# Nanobody variants against Malassezia Elongin-A

The target is Elongin-A from Malassezia.

Target sequence: MCRRALYDVGDMPYRVAAPLLQQCRPDQLRMIEDASPHLLEYSDELWHRACLRDFSELRKLHEDGTLPTPSSWRDLYRVRA

Starting nanobody, numbered sequentially along the chain: QVQLVESGGGLVQAGGSLRLSCAASGRTSNILIVGWFRQAPGKERDIVAAILPSNDNTYYADSVKGRFTISRDNAKNTVYLQMNSLKPEDTAVYYCNALYSGSSGSSSEQSWGQGTQVTVSS

Structure prediction before any mutation:
Amino acid sequence: MCRRALYDVGDMPYRVAAPLLQQCRPDQLRMIEDASPHLLEYSDELWHRACLRDFSELRKLHEDGTLPTPSSWRDLYRVRA
Amino acid sequence: QVQLVESGGGLVQAGGSLRLSCAASGRTSNILIVGWFRQAPGKERDIVAAILPSNDNTYYADSVKGRFTISRDNAKNTVYLQMNSLKPEDTAVYYCNALYSGSSGSSSEQSWGQGTQVTVSS
Repeated sequence: MCRRALYDVGDMPYRVAAPLLQQCRPDQLRMIEDASPHLLEYSDELWHRACLRDFSELRKLHEDGTLPTPSSWRDLYRVRA
Repeated sequence: QVQLVESGGGLVQAGGSLRLSCAASGRTSNILIVGWFRQAPGKERDIVAAILPSNDNTYYADSVKGRFTISRDNAKNTVYLQMNSLKPEDTAVYYCNALYSGSSGSSSEQSWGQGTQVTVSS
């Protein structure tokens, strides 16, 4: 579980912060990305995992090999939520 | 607040070793990540190594893997960077950074130390 007080990762790069970010709920992850935009270049993989975790239709398409790769998993999550 | 003081830098020949220390004071129980960064002249400040106190997970930049080791002594609130097999390209000012959570739960904050110079001569 992501710590409640985590809203900004300062100057820590994604690679260092990723273990903490992996525990965050989507709403908290979005807030952290808004405060620490340098993460956005790399953090889309977290949204990929969140899409497959939270949307069974996407998970089934992924397992079947028929899921098109979106330009942004972050944007796909927002429109499906 | 968290205050950080680095020490242990100096001049060393290539192939040598140094150990840097980052002593933390203040509200140290709130620290989430401690990282070592370095900045060579004319270059951006780059991550070198980091440690997460909650589980002791570590990160190393590719350029230092196998040569540098980050560790901590929780009783002393100190994080160490053991630097072995030093190369001239390791020459930089090394900075300690701590990311910590605020006591009220309103935000995360970071603190930087003042830096310690490491110079590796060939």

Every structure and effect reported here is computed rather than measured.

## CDR3 and CDR1

Predicted engagement of the target wanes with the nanobody variant Gly35Arg + Ser107Val, so the starting design remains the reference. Originally, Gly35 in CDR1 only grazes target Met12, and Ser107 in CDR3 grazes target Ala5 and Tyr7. The variant docks differently, with Arg35 against target Leu61 and Val107 near target Asp54. Arginine may not fit beside Met12, though neither mutation is tested alone.

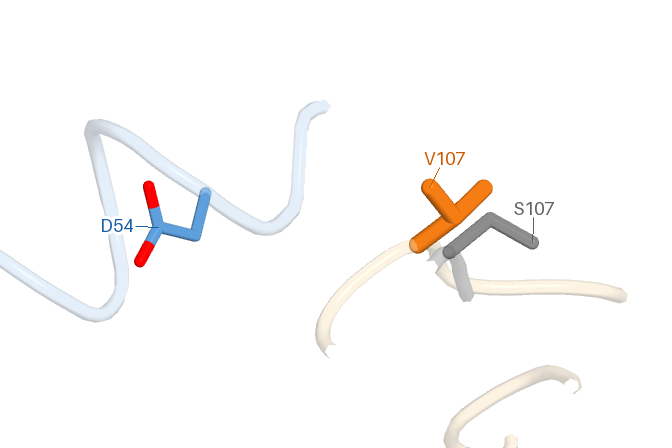
Ser107Val near target Asp54, with the old binder laid onto the new pose (old side chain gray, new orange, target blue). Dashes in these pictures mark polar contacts in a single prediction; the text follows the consensus of the predictions, so the two can differ.

In the modeled complex, Asn97His + Ser108Thr binds far less favorably than the reference. Binder Asn97 normally rests on target Met12, while Ser108 lies against target Leu6 and hydrogen-bonds to the backbone of Tyr7 and Asp8. The variant has no reliable placement. Both replacements add bulk, which may crowd these CDR3 contacts.

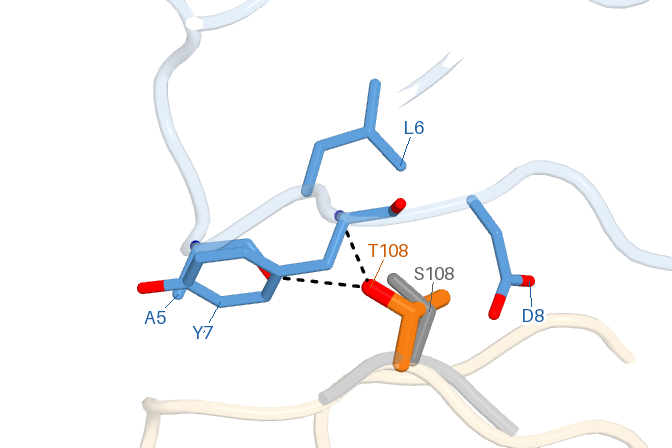
Ser108Thr beside target Ala5, Leu6, Tyr7 and Asp8.

Modeling suggests that Ser108Val + Gln110Asn greatly loosens binding relative to the reference. Binder Gln110 ordinarily lies along target Gly10 and Asp11, hydrogen-bonding to both the backbone and side chain of Asp11. No dependable pose emerges for the variant. Valine lacks serine's hydroxyl and asparagine is one carbon shorter than glutamine, so both sets of hydrogen bonds may suffer.

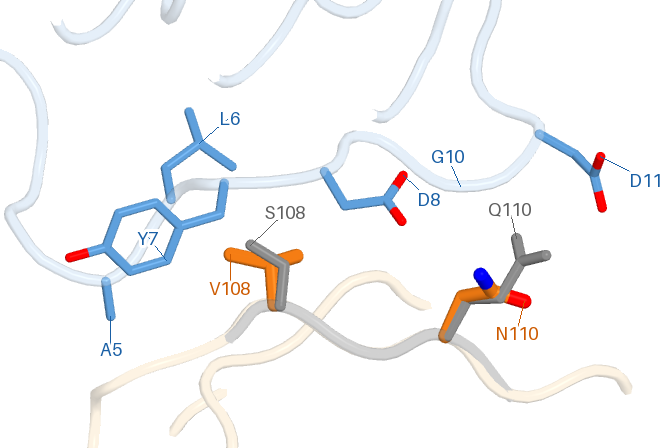
Ser108Val + Gln110Asn laid onto the earlier pose, with target Ala5 to Asp8, Gly10 and Asp11.

For Leu32Gln + Ser108Gln, the predicted binding verdict is unfavorable. Binder Leu32 leans on target Arg3, whereas Gln32 only brushes target Leu6 and Leu20. Gln108 sits against target Leu6 and Asp8 and keeps the hydrogen bond to the Tyr7 backbone, but loses the one to Asp8. Either loss could explain the decline.

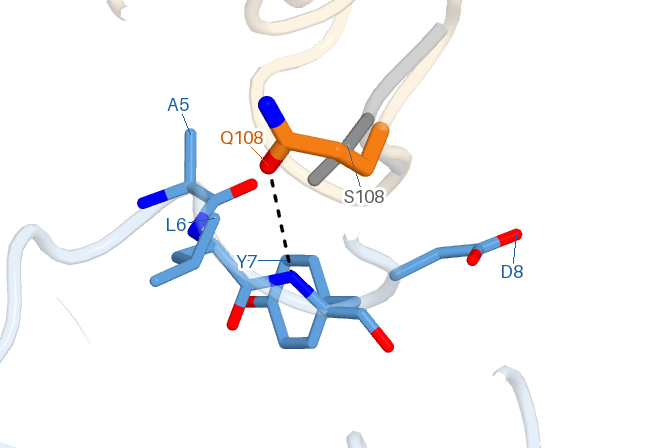
Ser108Gln alongside target Ala5 to Asp8.

Binding-wise, Asn30Tyr + Gly102Val is predicted to be essentially unchanged, and the reference stands. Binder position 30 goes from no steady contact to grazing target Arg4, while position 102 gives up a faint contact with target Ala5. Both appear peripheral, which may be why larger side chains are tolerated.

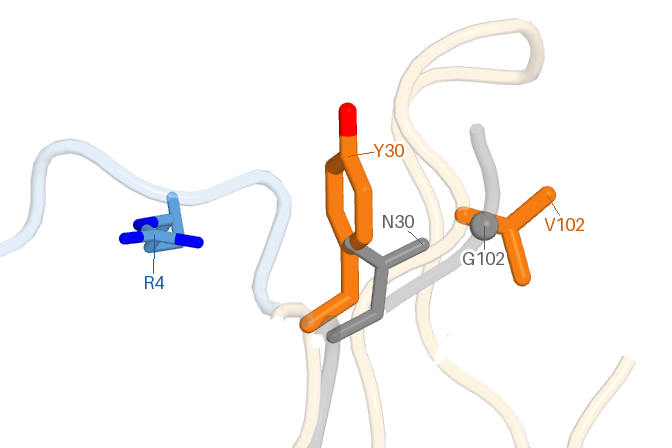
Asn30Tyr + Gly102Val, shown with target Arg4.

Computed engagement falls sharply with Ser101Pro + Gln110Phe. In the reference, Ser101 skims target Ala5 and Gln110 hydrogen-bonds to target Asp11; the variant cannot be placed with confidence. The phenyl ring cannot replace the amide's hydrogen bonds, and proline may also distort CDR3.

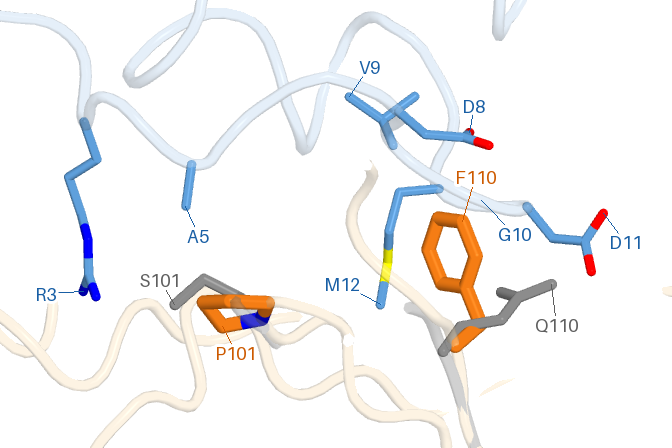
Ser101Pro + Gln110Phe laid onto the earlier pose, with target residues including Ala5, Gly10 and Asp11.

In simulation, Ile33Trp + Gly105Ala binds much less favorably than the reference. Binder Ile33 nestles among target Met12, Val16 and Leu20, whereas Gly105 hardly meets target Ala5. The variant's pose is uncertain. Tryptophan is plausibly too large for this hydrophobic site, although losing glycine's flexibility could contribute.

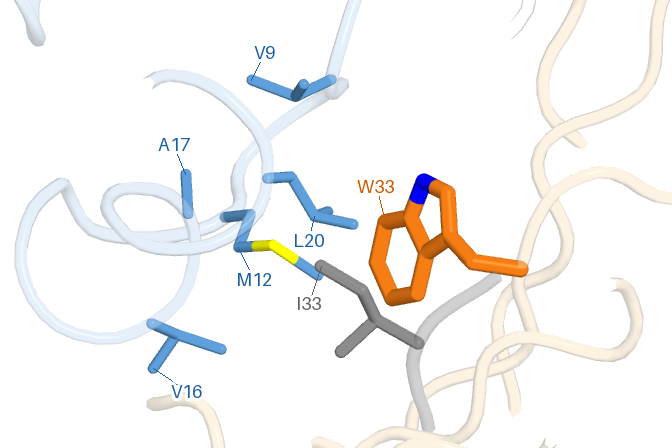
Ile33Trp among target Val9, Met12, Val16, Ala17 and Leu20.

The modeled complex suggests that Gly105Phe + Gln110Arg loosens binding. Arg110 loses glutamine's hold on target Gly10 and Asp11 and finds no steady partner, despite a charge that might seem to suit aspartate. Position 105 trades a glancing contact with target Ala5 for one with Asp8.

The pose also shifts. Binder Leu32 gains target Leu20, Leu99 gains target Leu6, and Gly102 forms a backbone-to-backbone hydrogen bond with target Ala5. However, binder Asn97 leaves target Met12 and Ser108 loses its bond to the target Asp8 backbone. The losses apparently outweigh the gains.

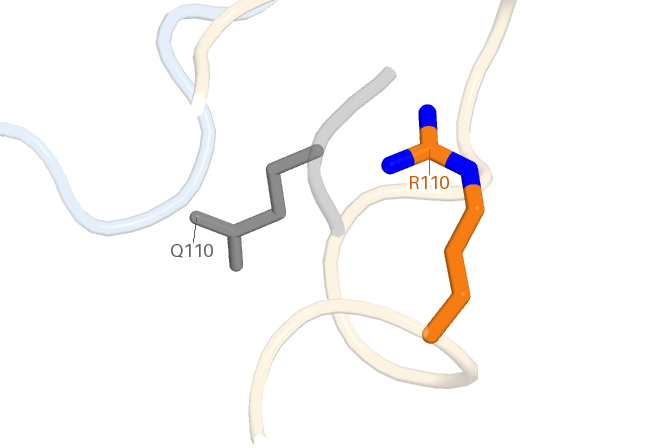
Gln110Arg with the old binder laid onto the new pose and no target residue close enough to draw.

For Asn30Glu + Asn97Val, the computed binding verdict is strongly unfavorable. Binder Asn30 has no steady partner, Asn97 lies against target Met12, and the variant yields no trustworthy pose. Position 30 tolerates tyrosine, while both variants at 97 fare badly, so branched valine is the likelier cause. The added negative charge cannot be excluded.

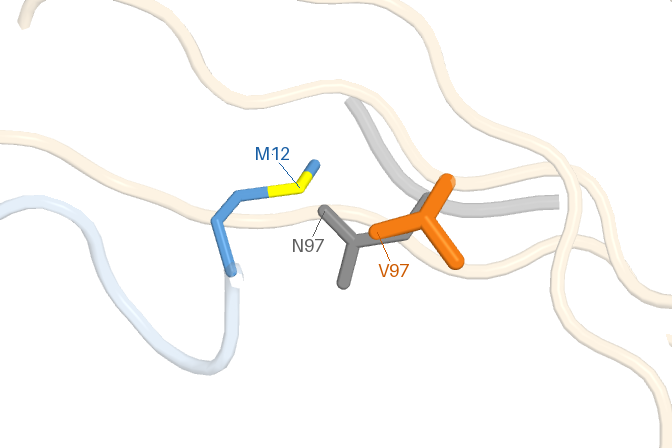
Asn97Val next to target Met12.

Predicted binding of Leu99His + Ser106Asp is severely impaired. In the reference, Leu99 covers target Val9 and Met12, and Ser106 only brushes target Tyr7. No convincing complex is found for the variant. Polar histidine probably suits that nonpolar patch poorly, though the aspartate may share responsibility.

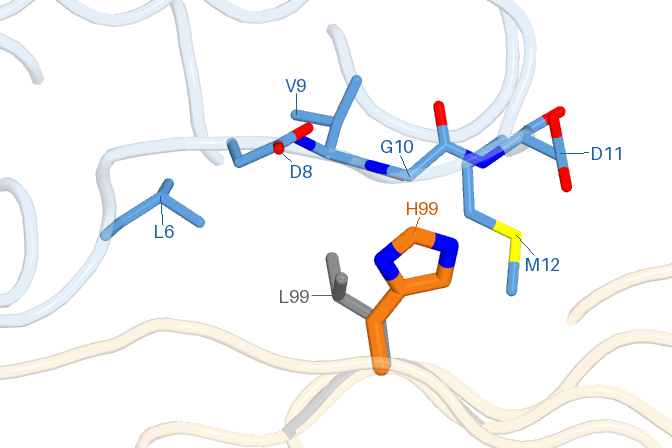
Leu99His laid onto the earlier pose, with target Leu6 and Asp8 to Met12.

With Leu32Trp + Ser101Glu, engagement is expected to intensify, and this variant replaces the starting design as the reference. Where Leu32 rests on target Arg3 alone, Trp32 spans Arg3, Ala5 and Leu6. Glu101 turns serine's marginal contact with target Ala5 into packing. The broad indole and longer glutamate seem to cover more of this target loop, but their contributions cannot be separated.

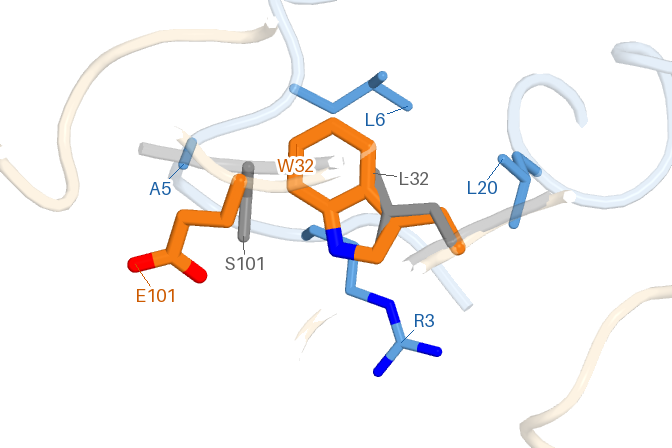
Leu32Trp + Ser101Glu with target Arg3, Ala5, Leu6 and Leu20.

## CDR2 and the target helix

Modeled engagement strengthens with Leu52His + Asn57Phe, and both mutations join Trp32 and Glu101 in the reference. Binder Leu52 contacts target Pro19; His52 keeps that contact, reaches Leu20 and hydrogen-bonds to the Val16 backbone. Phe57 settles against target Pro19, which Asn57 only grazes.

Rings often pack well against proline, and histidine also offers a polar partner for the backbone. Together these gains appear to outweigh lost packing between binder Phe37 and target Pro13, and between binder Gln110 and target Asp11.

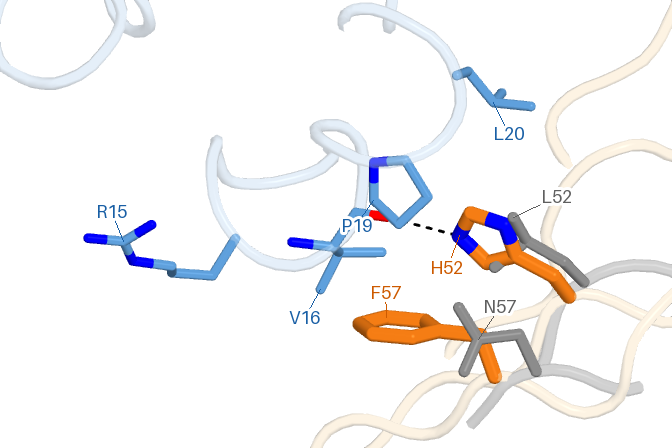
Leu52His + Asn57Phe beside target Arg15, Val16, Pro19 and Leu20.

Predicted engagement by Tyr59Lys + Ser108Asp drops steeply from the updated reference. There, Tyr59 lies across target Arg15 and Val16, while Ser108 hydrogen-bonds to the target backbone at Ala5, Tyr7 and Asp8 and rests against Asp8. The variant lacks a reliable pose. Like charges may repel at both sites, with lysine near target Arg15 and aspartate near target Asp8.

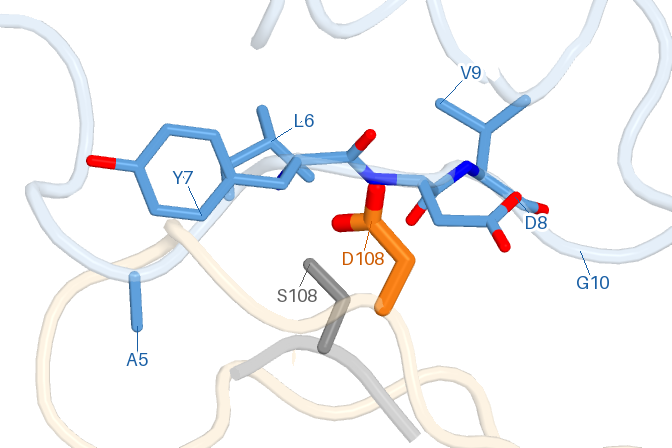
Ser108Asp laid onto the earlier pose, with target Ala5 to Gly10.

## CDR3 along the target loop

In the computed complex, Glu101Tyr + Gln110Met binds far less favorably than the reference. Binder Glu101 normally meets target Ala5, while Gln110 rests on target Gly10 and retains its hydrogen bonds to Asp11. The variant's placement is unresolved. Methionine approximates glutamine's length without its amide, suggesting that size is insufficient, though Tyr101 may also interfere.

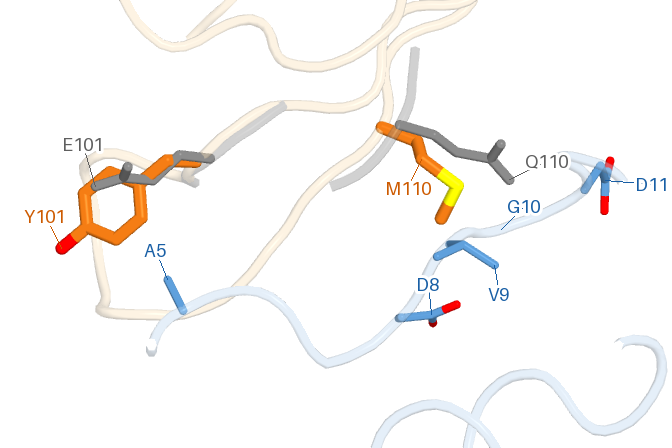
Glu101Tyr + Gln110Met with target Ala5 and Asp8 to Asp11.

Modeling suggests that Ser106Met + Ser107His leaves binding about the same, so neither mutation is kept. Both binder positions skim target Ala5 before and after, and a faint contact with target Tyr7 passes from 106 to 107. The larger side chains appear to find little extra surface.

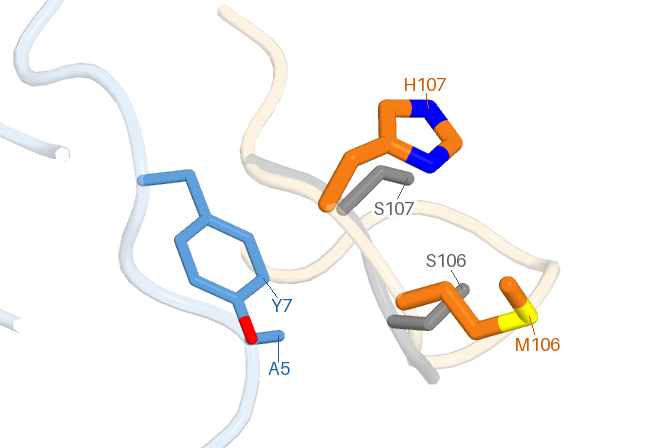
Ser106Met + Ser107His near target Ala5 and Tyr7.

For Phe57Tyr + Gln110Leu, the predicted binding verdict is heavily unfavorable. The reference has Phe57 on target Pro19 and Gln110 bonded to target Asp11, whereas the variant cannot be confidently positioned. Tyrosine preserves the ring while leucine removes the amide, making position 110 the more probable cause.

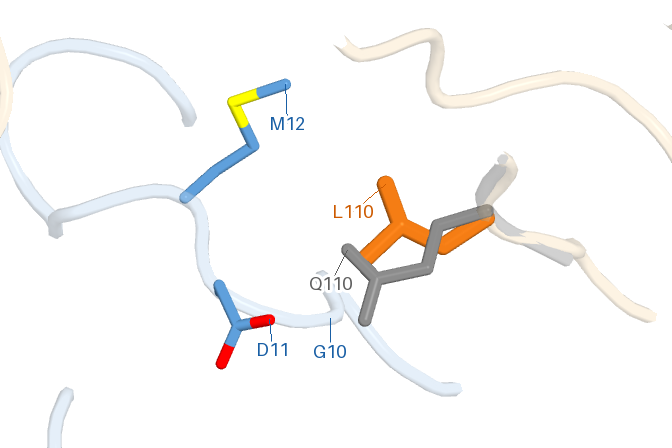
Gln110Leu laid onto the earlier pose, with target Gly10, Asp11 and Met12.

## The whole interface

The best design is Leu32Trp + Leu52His + Asn57Phe + Ser101Glu. It is predicted to bind far better than the start, with a confidently modeled interface.

Final sequence: QVQLVESGGGLVQAGGSLRLSCAASGRTSNIWIVGWFRQAPGKERDIVAAIHPSNDFTYYADSVKGRFTISRDNAKNTVYLQMNSLKPEDTAVYYCNALYEGSSGSSSEQSWGQGTQVTVSS

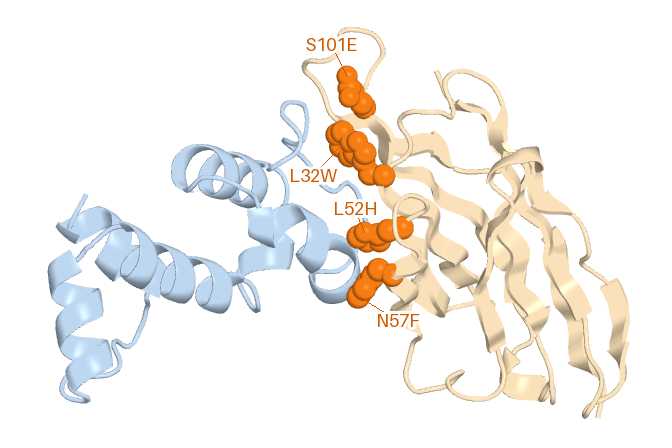
The final complex, with the target pale blue, the binder pale orange and side chains that differ from the start as orange spheres.

The predictions favor a compact, largely nonpolar center. Binder Ile33, Phe37, Asn97 and Leu99 surround target Met12, while Ile33, Ile47, Ala50 and Tyr59 meet target Val16. On either side they favor broader coverage: Trp32 and Glu101 around target Ala5, and the rings of His52 and Phe57 on target Pro19.

Along the target loop, they favor small, hydroxyl-bearing Ser108 for backbone hydrogen bonds and the Gln110 amide for target Asp11, which binder Trp112 also contacts. Every variant that replaces Ser108 or Gln110 fares worse.

Because all mutations come in pairs, single-position lessons remain inferences. With that caveat, the predictions argue against extra bulk at binder positions 33 and 35, replacing Asn97, polarity at 99, and charges at 59 or 108 that match the neighboring target residue. Enlarging peripheral positions 30, 102, 106 and 107 brings no evident gain.